Refining a nanobody against UbiT, one candidate at a time

The target is UbiT from unclassified Pseudoalteromonas, an accessory factor for making ubiquinone without oxygen; the chain shown may be one domain of it.

Target, UbiT: MKNYLESSIKNGLAILPIMGSKLLAAMPNVVQKAPLQQVLNYVFREELGTGELEFLAGRILKLEVTDLHHCWYIGLIQGSLKIIEGPHFDVEFKGQLNDFIRLSAGRADPDQLFFNRRLAIAGDTELGLEIKSCLENLDPQNLPKPLHWLSQSHCNLLEKYGFDL

Starting nanobody: QVQLQESGGGLVQAGSSLRLACAATGSILRIDTMGWYRQAPGKQRGMVAIIRENGRTKYADSVKGRFTISRDNAKNTVYLQMNSLKPEDTATYYCHALAIVRPGGVPVLDPYWGQGTQVTVSS

The two are predicted to dock like this:
């Protein structure tokens, strides 16, 4: 009973990126972009207000989530973060869904993810190091409360049943 | 190709000091993070200390106040000053670096490891 339940939970965790990939493929781009764009501006509202993100002005970050088979292009336009159309970008961040969730939840050290080749930067790596610094200073309390709760709960399950996911 | 070469390990008495050094060589555009990890027999490799290019440091709790990490950016070299050594500090110490390299013309940030240097602290 216990081993069956634990295996079922781990299998469920492993399938989430596949289901997320299929959901994203079915959604119109407008529907998926607006919520993500609002969350990004909320999370980084202090950095936007202080000008700490101005290194991104006129530049484009490609955020690739490899197990979702999906990417977003992010720029700073008129003082706010915008999800824009590709395929042009200056720097690329690659990683898997669960590691981005761990980062947003404050449950992963960006240096450890790079050390283990779970997170990668390519292209304009000077720009990439500025973005890495922002991730290192990310406060998980900056997430909207429902997302904060969900991210913490998801990471609790990962640590208990799916440490390698 | 990037290579990390450690030096300075050895056998010392408890309470003694050692200084480890690690030099990074090869086709390197820039080094973001350098540091030290250690692995004792039967244990997993763990972070000891890291230092970023701007001088910011992070230490494992077990070594705070005893170990000091420093870096010479001109020589691509990281140092670990280990004071008040204890028998539980006995381990193989590995140098680590996050370095920007350009394989095939596109810059990437990649991790690199040294081969390790043994530190043994006798009681």
């Amino acid at each position: 009973m216990k081993n069956y339940l634990e295996s079922s939970i781990k299998n469920g965790l492993a399938i989430l990126p596949i289901m997320g990939s299929k959901l994203l493929a079915a959604m119109p781009n407008v529907v998926q972009k607006a919520p993500l764009q609002q969350v990004l501006n909320y999370v980084f509202r202090e950095e936007l207000g202080t000008g700490e993100l101005e290194f991104l002005a006129g530049r484009i970050l490609k955020l690739e989530v490899t197990d979702l088979h999906h990417c977003w292009y992010i720029g700073l336009i008129q003082g706010s973060l915008k999800i824009i159309e590709g395929p042009h970008f200056d720097v690329e961040f690659k990683g898997q869904l669960n590691d981005f969730i761990r980062l947003s939840a404050g449950r992963a050290d960006p240096d450890q993810l790079f050390f283990n080749r779970r997170l990668a930067i390519a292209g304009d790596t000077e720009l990439g190091l500025e973005i890495k610094s922002c991730l290192e200073n990310l406060d998980p309390q900056n997430l909207p409360k429902p997302l904060h709760w969900l991210s913490q709960s998801h990471c609790n399950l990962l640590e208990k049943y799916g440490f390698d996911l | 190709q990037v290579q990390l070469q450690e030096s300075g390990g050895g056998l010392v008495q408890a309470g003694s000091s050692l200084r480890l050094a690690c030099a990074a060589t090869g086709s390197i555009l820039r080094i973001d993070t350098m540091g030290w990890y250690r692995q004792a027999p039967g244990k997993q490799r763990g972070m000891v200390a890291i230092i970023r290019e701007n001088g910011r440091t992070k230490y494992a709790d077990s070594v705070k106040g005893r170990f000091t990490i420093s870096r010479d950016n001109a020589k691509n070299t990281v140092y670990l000053q280990m004071n008040s050594l204890k028998p539980e500090d006995t381990a193989t110490y590995y140098c680590h670096a996050l370095a920007i390299v350009r394989p095939g013309g596109v810059p990437v940030l990649d991790p690199y490891w040294g081969q390790g240097t043994q530190v043994t602290v006798s009681s």

Every structure, contact and ranking described here was computed by a model, and none was measured in a laboratory. Residues are numbered sequentially along each chain, not by an antibody scheme.

The site on the target runs from D109 to G123 and on into the helix holding T125, E126, L129, K132 and E136. It mixes greasy surface (F114, F115, I121, A122, L129) with acids (D109, D111, E126, E136) and two bases (R117, K132). In the starting model, the nanobody's CDR1 placed R30 by E126 and D32 by K132, both as salt bridges. In CDR2, R52 paired with D111 and E136, and K58 with D109. CDR3 did most of the greasy work: H96 and L98 lay on the phenylalanines, I100 on T125 and L129, and L109 on F114, I121 and L129. P107 and L109 also made backbone hydrogen bonds to G123 and I121, D110 paired with R117, and P111 covered F115 and R117. This design was the first parent.

The first candidate carried P111W. P111W vs. the parent, predicted binding: large advantage to the parent, which was kept. P111, in CDR3, had rested on F115 and R117, with its backbone hydrogen-bonded to R117. The model could not place the tryptophan with confidence. A likely reason is size, since tryptophan is far bulkier than proline.

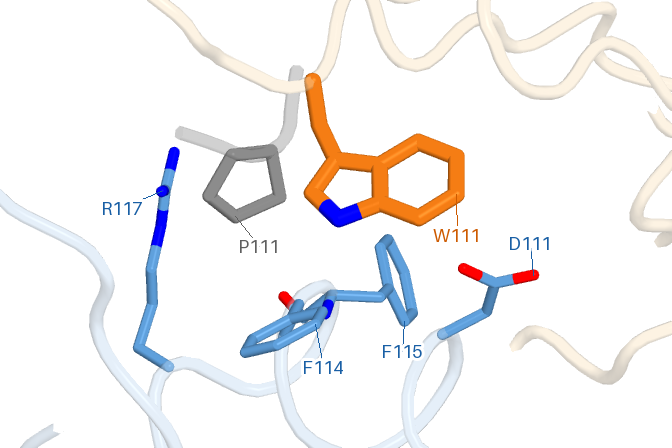
P111W near target residues D111, F114, F115 and R117, with the old side chain in gray, the new one in orange and the target in blue. The close-ups each come from a single predicted structure, whose polar contacts are dashed; the text follows the consensus of the predictions, so the two can differ.

Next came D32E + K58Y + D110E. When these mutations were introduced into the parent, predicted binding to the target was weakened, so the parent stayed. E32 in CDR1 kept its salt bridge with K132 and its contact with L129, but its like-charge neighbor was now E136 rather than D111. E110 still paired with R117. In CDR2, Y58 had no lasting contact, whereas K58 had paired with D109. Losing that positive charge beside an acid may have contributed, though the three mutations were not separated.

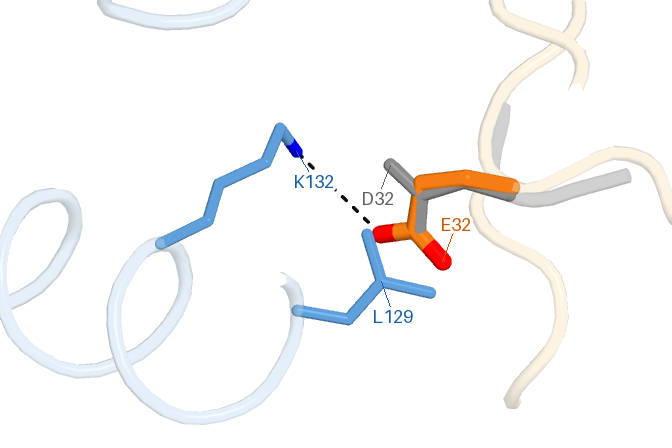
D32E beside target residues L129 and K132.

The following candidate combined I50R + L98D + V108L. It seems that this variant would bind the target much less strongly than the parent, which was retained. L98 had covered F114 and F115, V108 had touched A122, and I50 in CDR2 had only grazed D111 and F115. None of the replacements settled into a reliable position. Putting a charged aspartate where a greasy leucine had met two phenylalanines is a plausible part of the problem, but the blame cannot be divided.

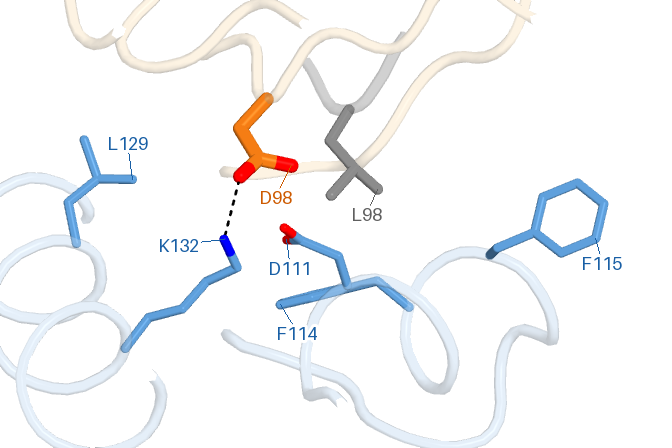
L98D near target residues D111, F114, F115, L129 and K132.

H96Y was then tried alone. Against the parent, H96Y likely wins on binding, and it became the new parent. The residue sits in CDR3 and lay against F115 both before and after, so one aromatic ring replaced another. Around it, K58 gained a salt bridge with D111, R45 reached F115, and L98 shifted from F115 toward K132 while keeping F114. The larger ring may have favored this arrangement, but the contact at position 96 itself hardly changed.

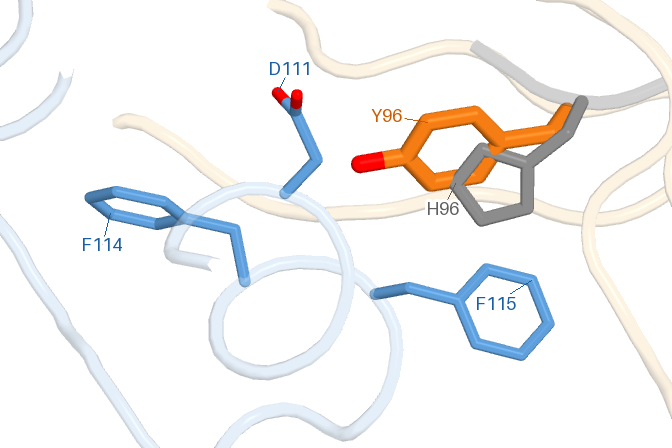
H96Y facing target residues D111, F114 and F115.

On this Y96 parent, R30M + L98Y + D110T was tested. The variant showed much reduced predicted binding to the target, and the parent was unchanged. R30 now lay along L129, L98 covered F114 and K132, and D110 came only loosely near R117. No replacement was modeled with confidence. M30 and T110 both gave up a charge, and Y98 is larger and more polar than leucine; any of these could have hurt.

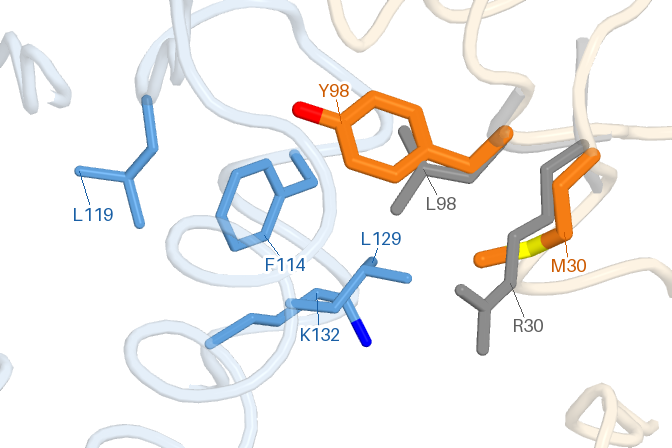
L98Y and R30M laid onto the earlier design's pose, near target residues F114, L119, L129 and K132.

The next candidate reworked CDR2 with I50K + R52N + K58R. Compared with the parent, predicted binding: a tie, so the parent was not replaced. K50 formed new salt bridges with D109 and D111. In exchange, N52 lost the pairings R52 had made with D111 and E136, and R58 made only slight contact with D109, where K58 had bridged both aspartates. T33 gained a hydrogenbond to D111, while P111 lost its backbone bond to R117. One reading is that the new positive charge at 50 made up for those lost nearby.

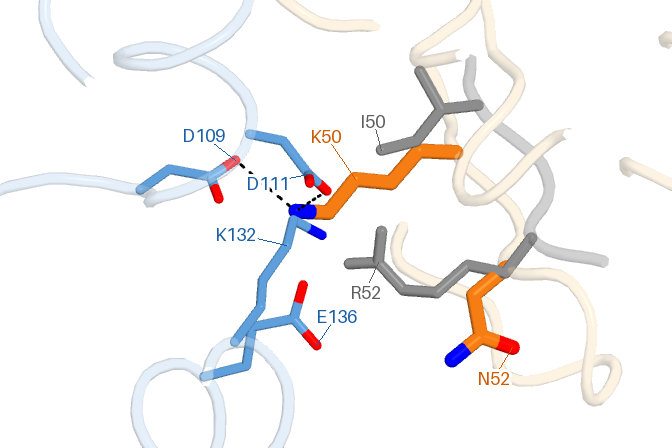
I50K and R52N among target residues D109, D111, K132 and E136.

D32E returned, this time alone. When it was introduced into the parent, predicted binding to the target was weakened, and D32 was kept. E32 still paired with K132 and touched L129, but its unfavorable acidic neighbor changed from E136 to D111. L98 also lost K132, and P111 lost F115. Glutamate has the same charge as aspartate on a longer side chain, so the extra length, rather than the charge, is the likelier cause.

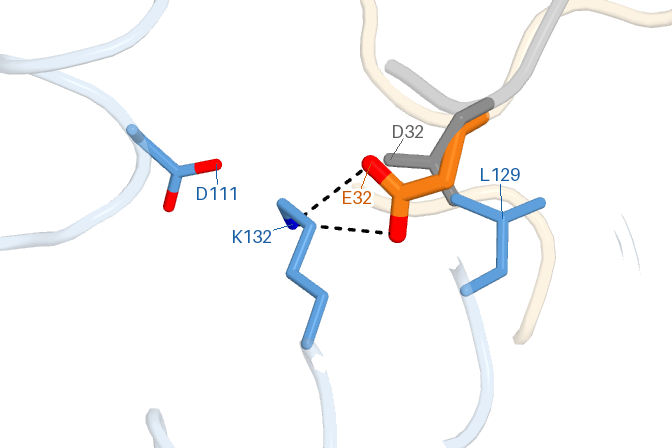
D32E near target residues D111, L129 and K132.

A broader change followed: T33E + L109W + D110Y + P111W. It seems that this variant would bind the target much less strongly than the parent, which stayed in place. L109 had contributed contacts with I121 and L129 and a backbone hydrogen bond to I121, and P111 had covered F114, F115 and R117. T33 and D110 had made only light contact. The model found no dependable placement for any of the four new residues. Two bulky tryptophans in a fitted part of CDR3 are a reasonable suspect, though not an isolated one.

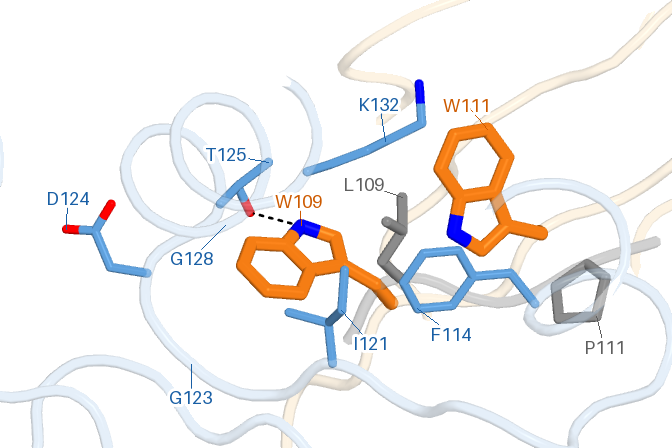
L109W and P111W around target residues F114, I121, G123, D124, T125, G128 and K132.

The candidate after that was R52S + L98R + V106P + L109K. Against the parent, it likely loses on binding by a wide margin, and nothing was carried forward. R52 had paired with D111 and E136, L98 had covered F114 and K132, and L109 had lain on I121 and L129; V106 had only skimmed G123. All four replacements were left without a trustworthy position. Two greasy leucines had become positively charged, a poor match for the greasy surface they had covered, while S52 removed a useful charge.

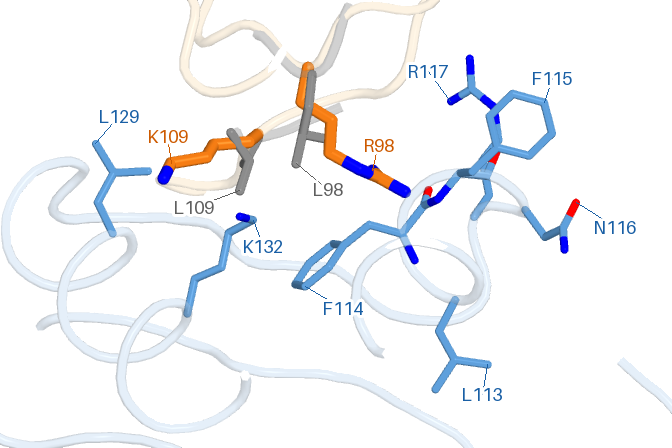
L109K and L98R laid onto the earlier design's pose, near target residues L113, F114, F115, N116, R117, L129 and K132.

I100L + D110E + P111R came next. The variant showed much reduced predicted binding to the target, and the parent held. I100 had rested on T125 and L129, and P111 on F114, F115 and R117. None of the new side chains was placed with any certainty. R111 would bring a long positive chain toward the target's own R117, which may explain some of the loss, but the mutations were made together.

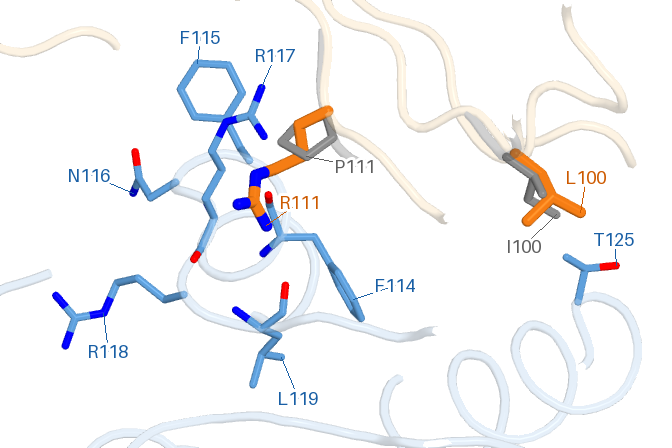
P111R and I100L laid onto the earlier design's pose, near target residues F114, F115, N116, R117, R118, L119 and T125.

The next set was E53R + Y96H + A99V + P107G, which restored the original histidine at 96. This candidate vs. the parent, predicted binding: advantage to the variant, which became the new parent. H96 still lay on F115. G107 kept the backbone hydrogen bond to G123 but gave up P107's contact with T125. Neither R53 nor V99 had a lasting contact. T33 gained a hydrogen bond to D111, while K58 lost its bridge to D111. These contacts do not explain the gain, and no single mutation can claim it.

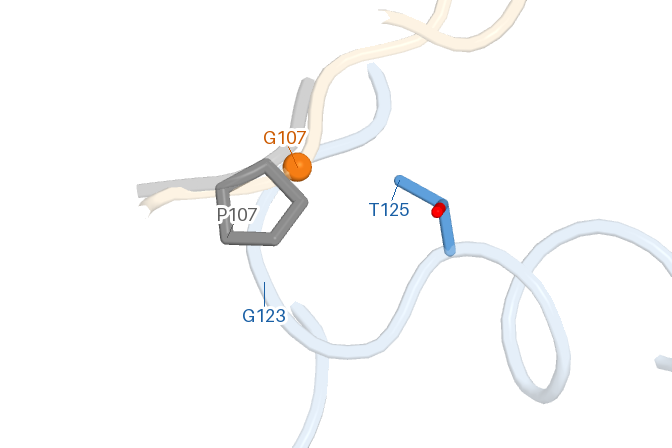
P107G beside target residues G123 and T125.

From there, R30K + K58D + L98N + G107N was tried. When these were introduced into the parent, predicted binding to the target was weakened, so all four were dropped. K30 kept the salt bridge with E126, and N107 kept the backbone bond to G123 while adding contacts with T125. N98 exchanged greasy contact with F114 and F115 for a hydrogen bond to D111. D58 set an acid against D109, where K58 had formed a salt bridge. That charge reversal is a likely contributor.

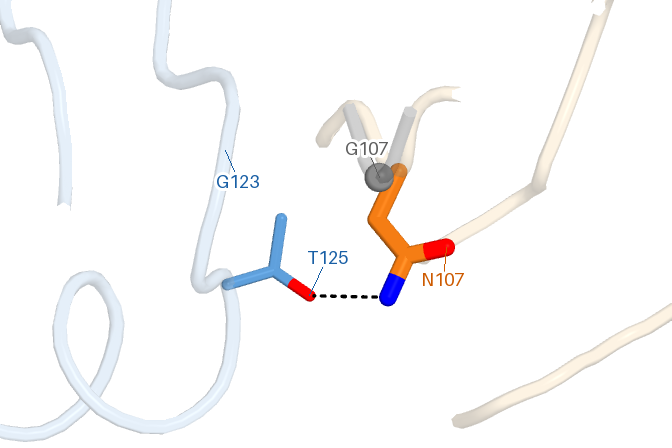
G107N beside target residues G123 and T125.

L98W was then tested by itself. It seems that the L98W variant would bind the target much less strongly than the parent, and L98 remained. The leucine had touched D111, F114 and F115, but the tryptophan had no confident placement. Both side chains are greasy, so the likelier obstacle is tryptophan's greater bulk.

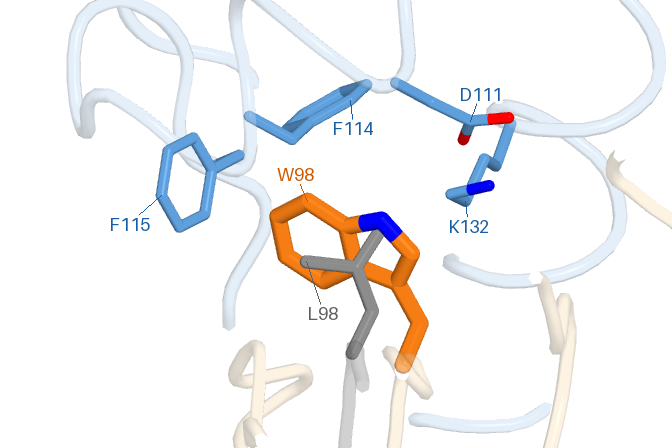
L98W near target residues D111, F114, F115 and K132.

T33S, another single mutation, followed in CDR1. Against the parent, T33S likely loses on binding, and the threonine was kept. S33 preserved the hydrogen bond to D111 but no longer touched F115. New contacts appeared elsewhere, including I50 with F115, while L98 let go of D111. Serine lacks threonine's methyl group, and that small greasy loss may be what mattered.

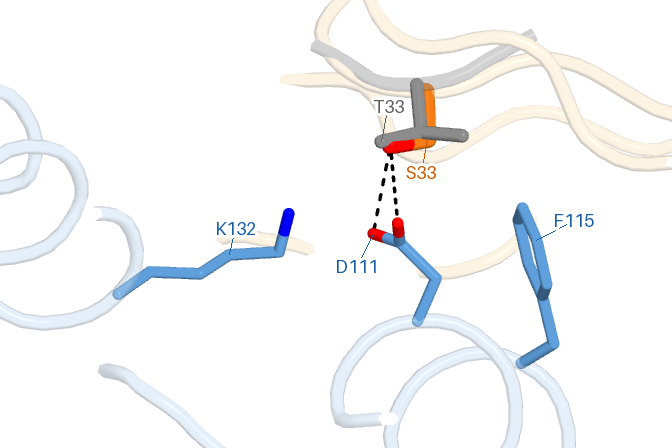
T33S near target residues D111, F115 and K132.

The following candidate joined R52K + L98P + G104R + G107N. The variant showed much reduced predicted binding to the target, leaving the parent as it was. R52 had paired with D109, D111 and E136, L98 had covered D111 and both phenylalanines, and G107 had held its backbone bond to G123. G104 had no lasting contact. The model was unsure where any of the replacements would sit. P98 offers less greasy surface than leucine, which may have counted, but the mutations were not separated.

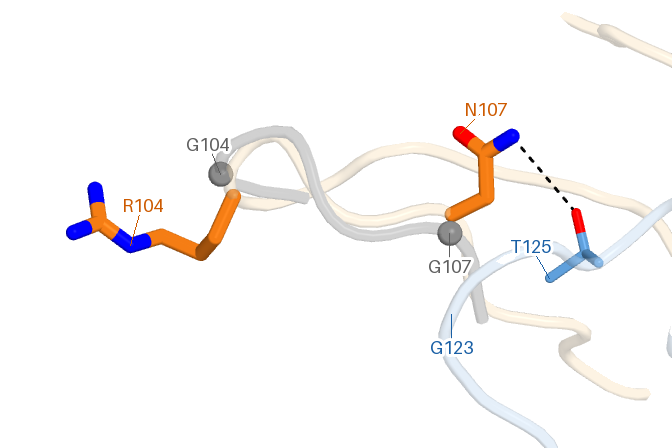
G107N and G104R near target residues G123 and T125.

R30K + I31V + I100M was tested next. Predicted binding, variant against parent: advantage to the variant, so these three mutations were carried forward. K30 gave up the salt bridge with E126 and lay along L129 instead. M100 kept I100's contacts with T125 and L129, and V31, like I31, had no lasting contact. Nearby, L29 reached T125 and R53 gained a hydrogen bond to S133, while R52 lost its bridge to E136. Gains and losses are mixed, so the contacts do not show which mutation helped.

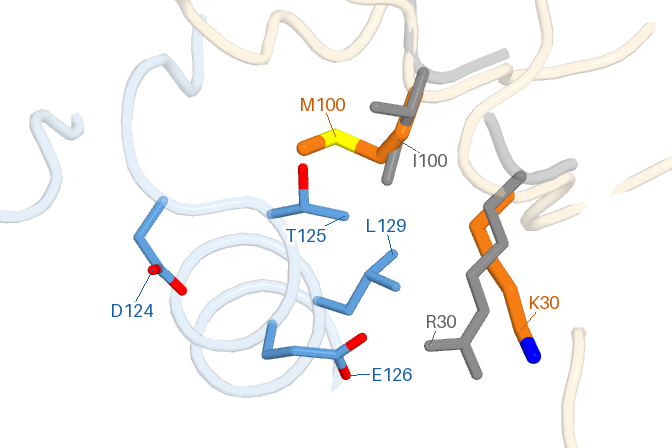
I100M and R30K near target residues D124, T125, E126 and L129.

That last candidate is the overall best, and it is predicted to bind far better than the starting design. It differs from the start by R30K, I31V, E53R, A99V, I100M and P107G; position 96 is histidine again.

Final design: QVQLQESGGGLVQAGSSLRLACAATGSILKVDTMGWYRQAPGKQRGMVAIIRRNGRTKYADSVKGRFTISRDNAKNTVYLQMNSLKPEDTATYYCHALVMVRPGGVGVLDPYWGQGTQVTVSS

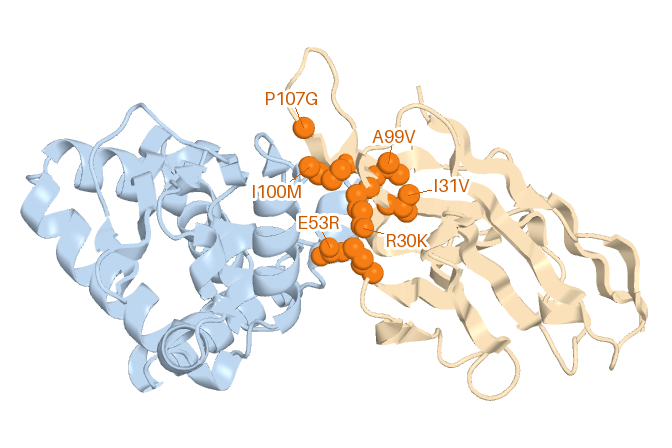
The whole final complex, with the target in pale blue, the nanobody in pale orange and the side chains that differ from the start as orange spheres.

What does this target want from a binder? The predictions favor a compact, greasy CDR3 against F114 and F115. L98 is the clearest case: tryptophan failed there alone, and aspartate, tyrosine, arginine, asparagine and proline all sat in losing combinations. P111 also looks intolerant, since tryptophan failed alone and arginine failed in company. L109 is best left greasy and moderate in size, though its tryptophan and lysine versions were only tested with other changes. Position 96 wants an aromatic ring on F115, and both histidine and tyrosine served. At 100, isoleucine and methionine both suited T125 and L129. At 107, the backbone bond to G123 survived with proline, glycine and asparagine, but asparagine appeared only in losing sets.

Around the acids, the predictions favor positive charge in CDR2, with R52 and K58 facing D109 and D111. That charge may be movable, as the tie with K50 suggests, but an acid at 58 is best avoided. In CDR1, a short acid at 32 suits K132 better than glutamate, and threonine at 33 is preferred to serine because it can meet both D111 and F115. Position 30 accepted lysine in the final design, though another set containing it lost. Above all, the predictions advise against bulky or charged replacements where CDR3 already fits closely.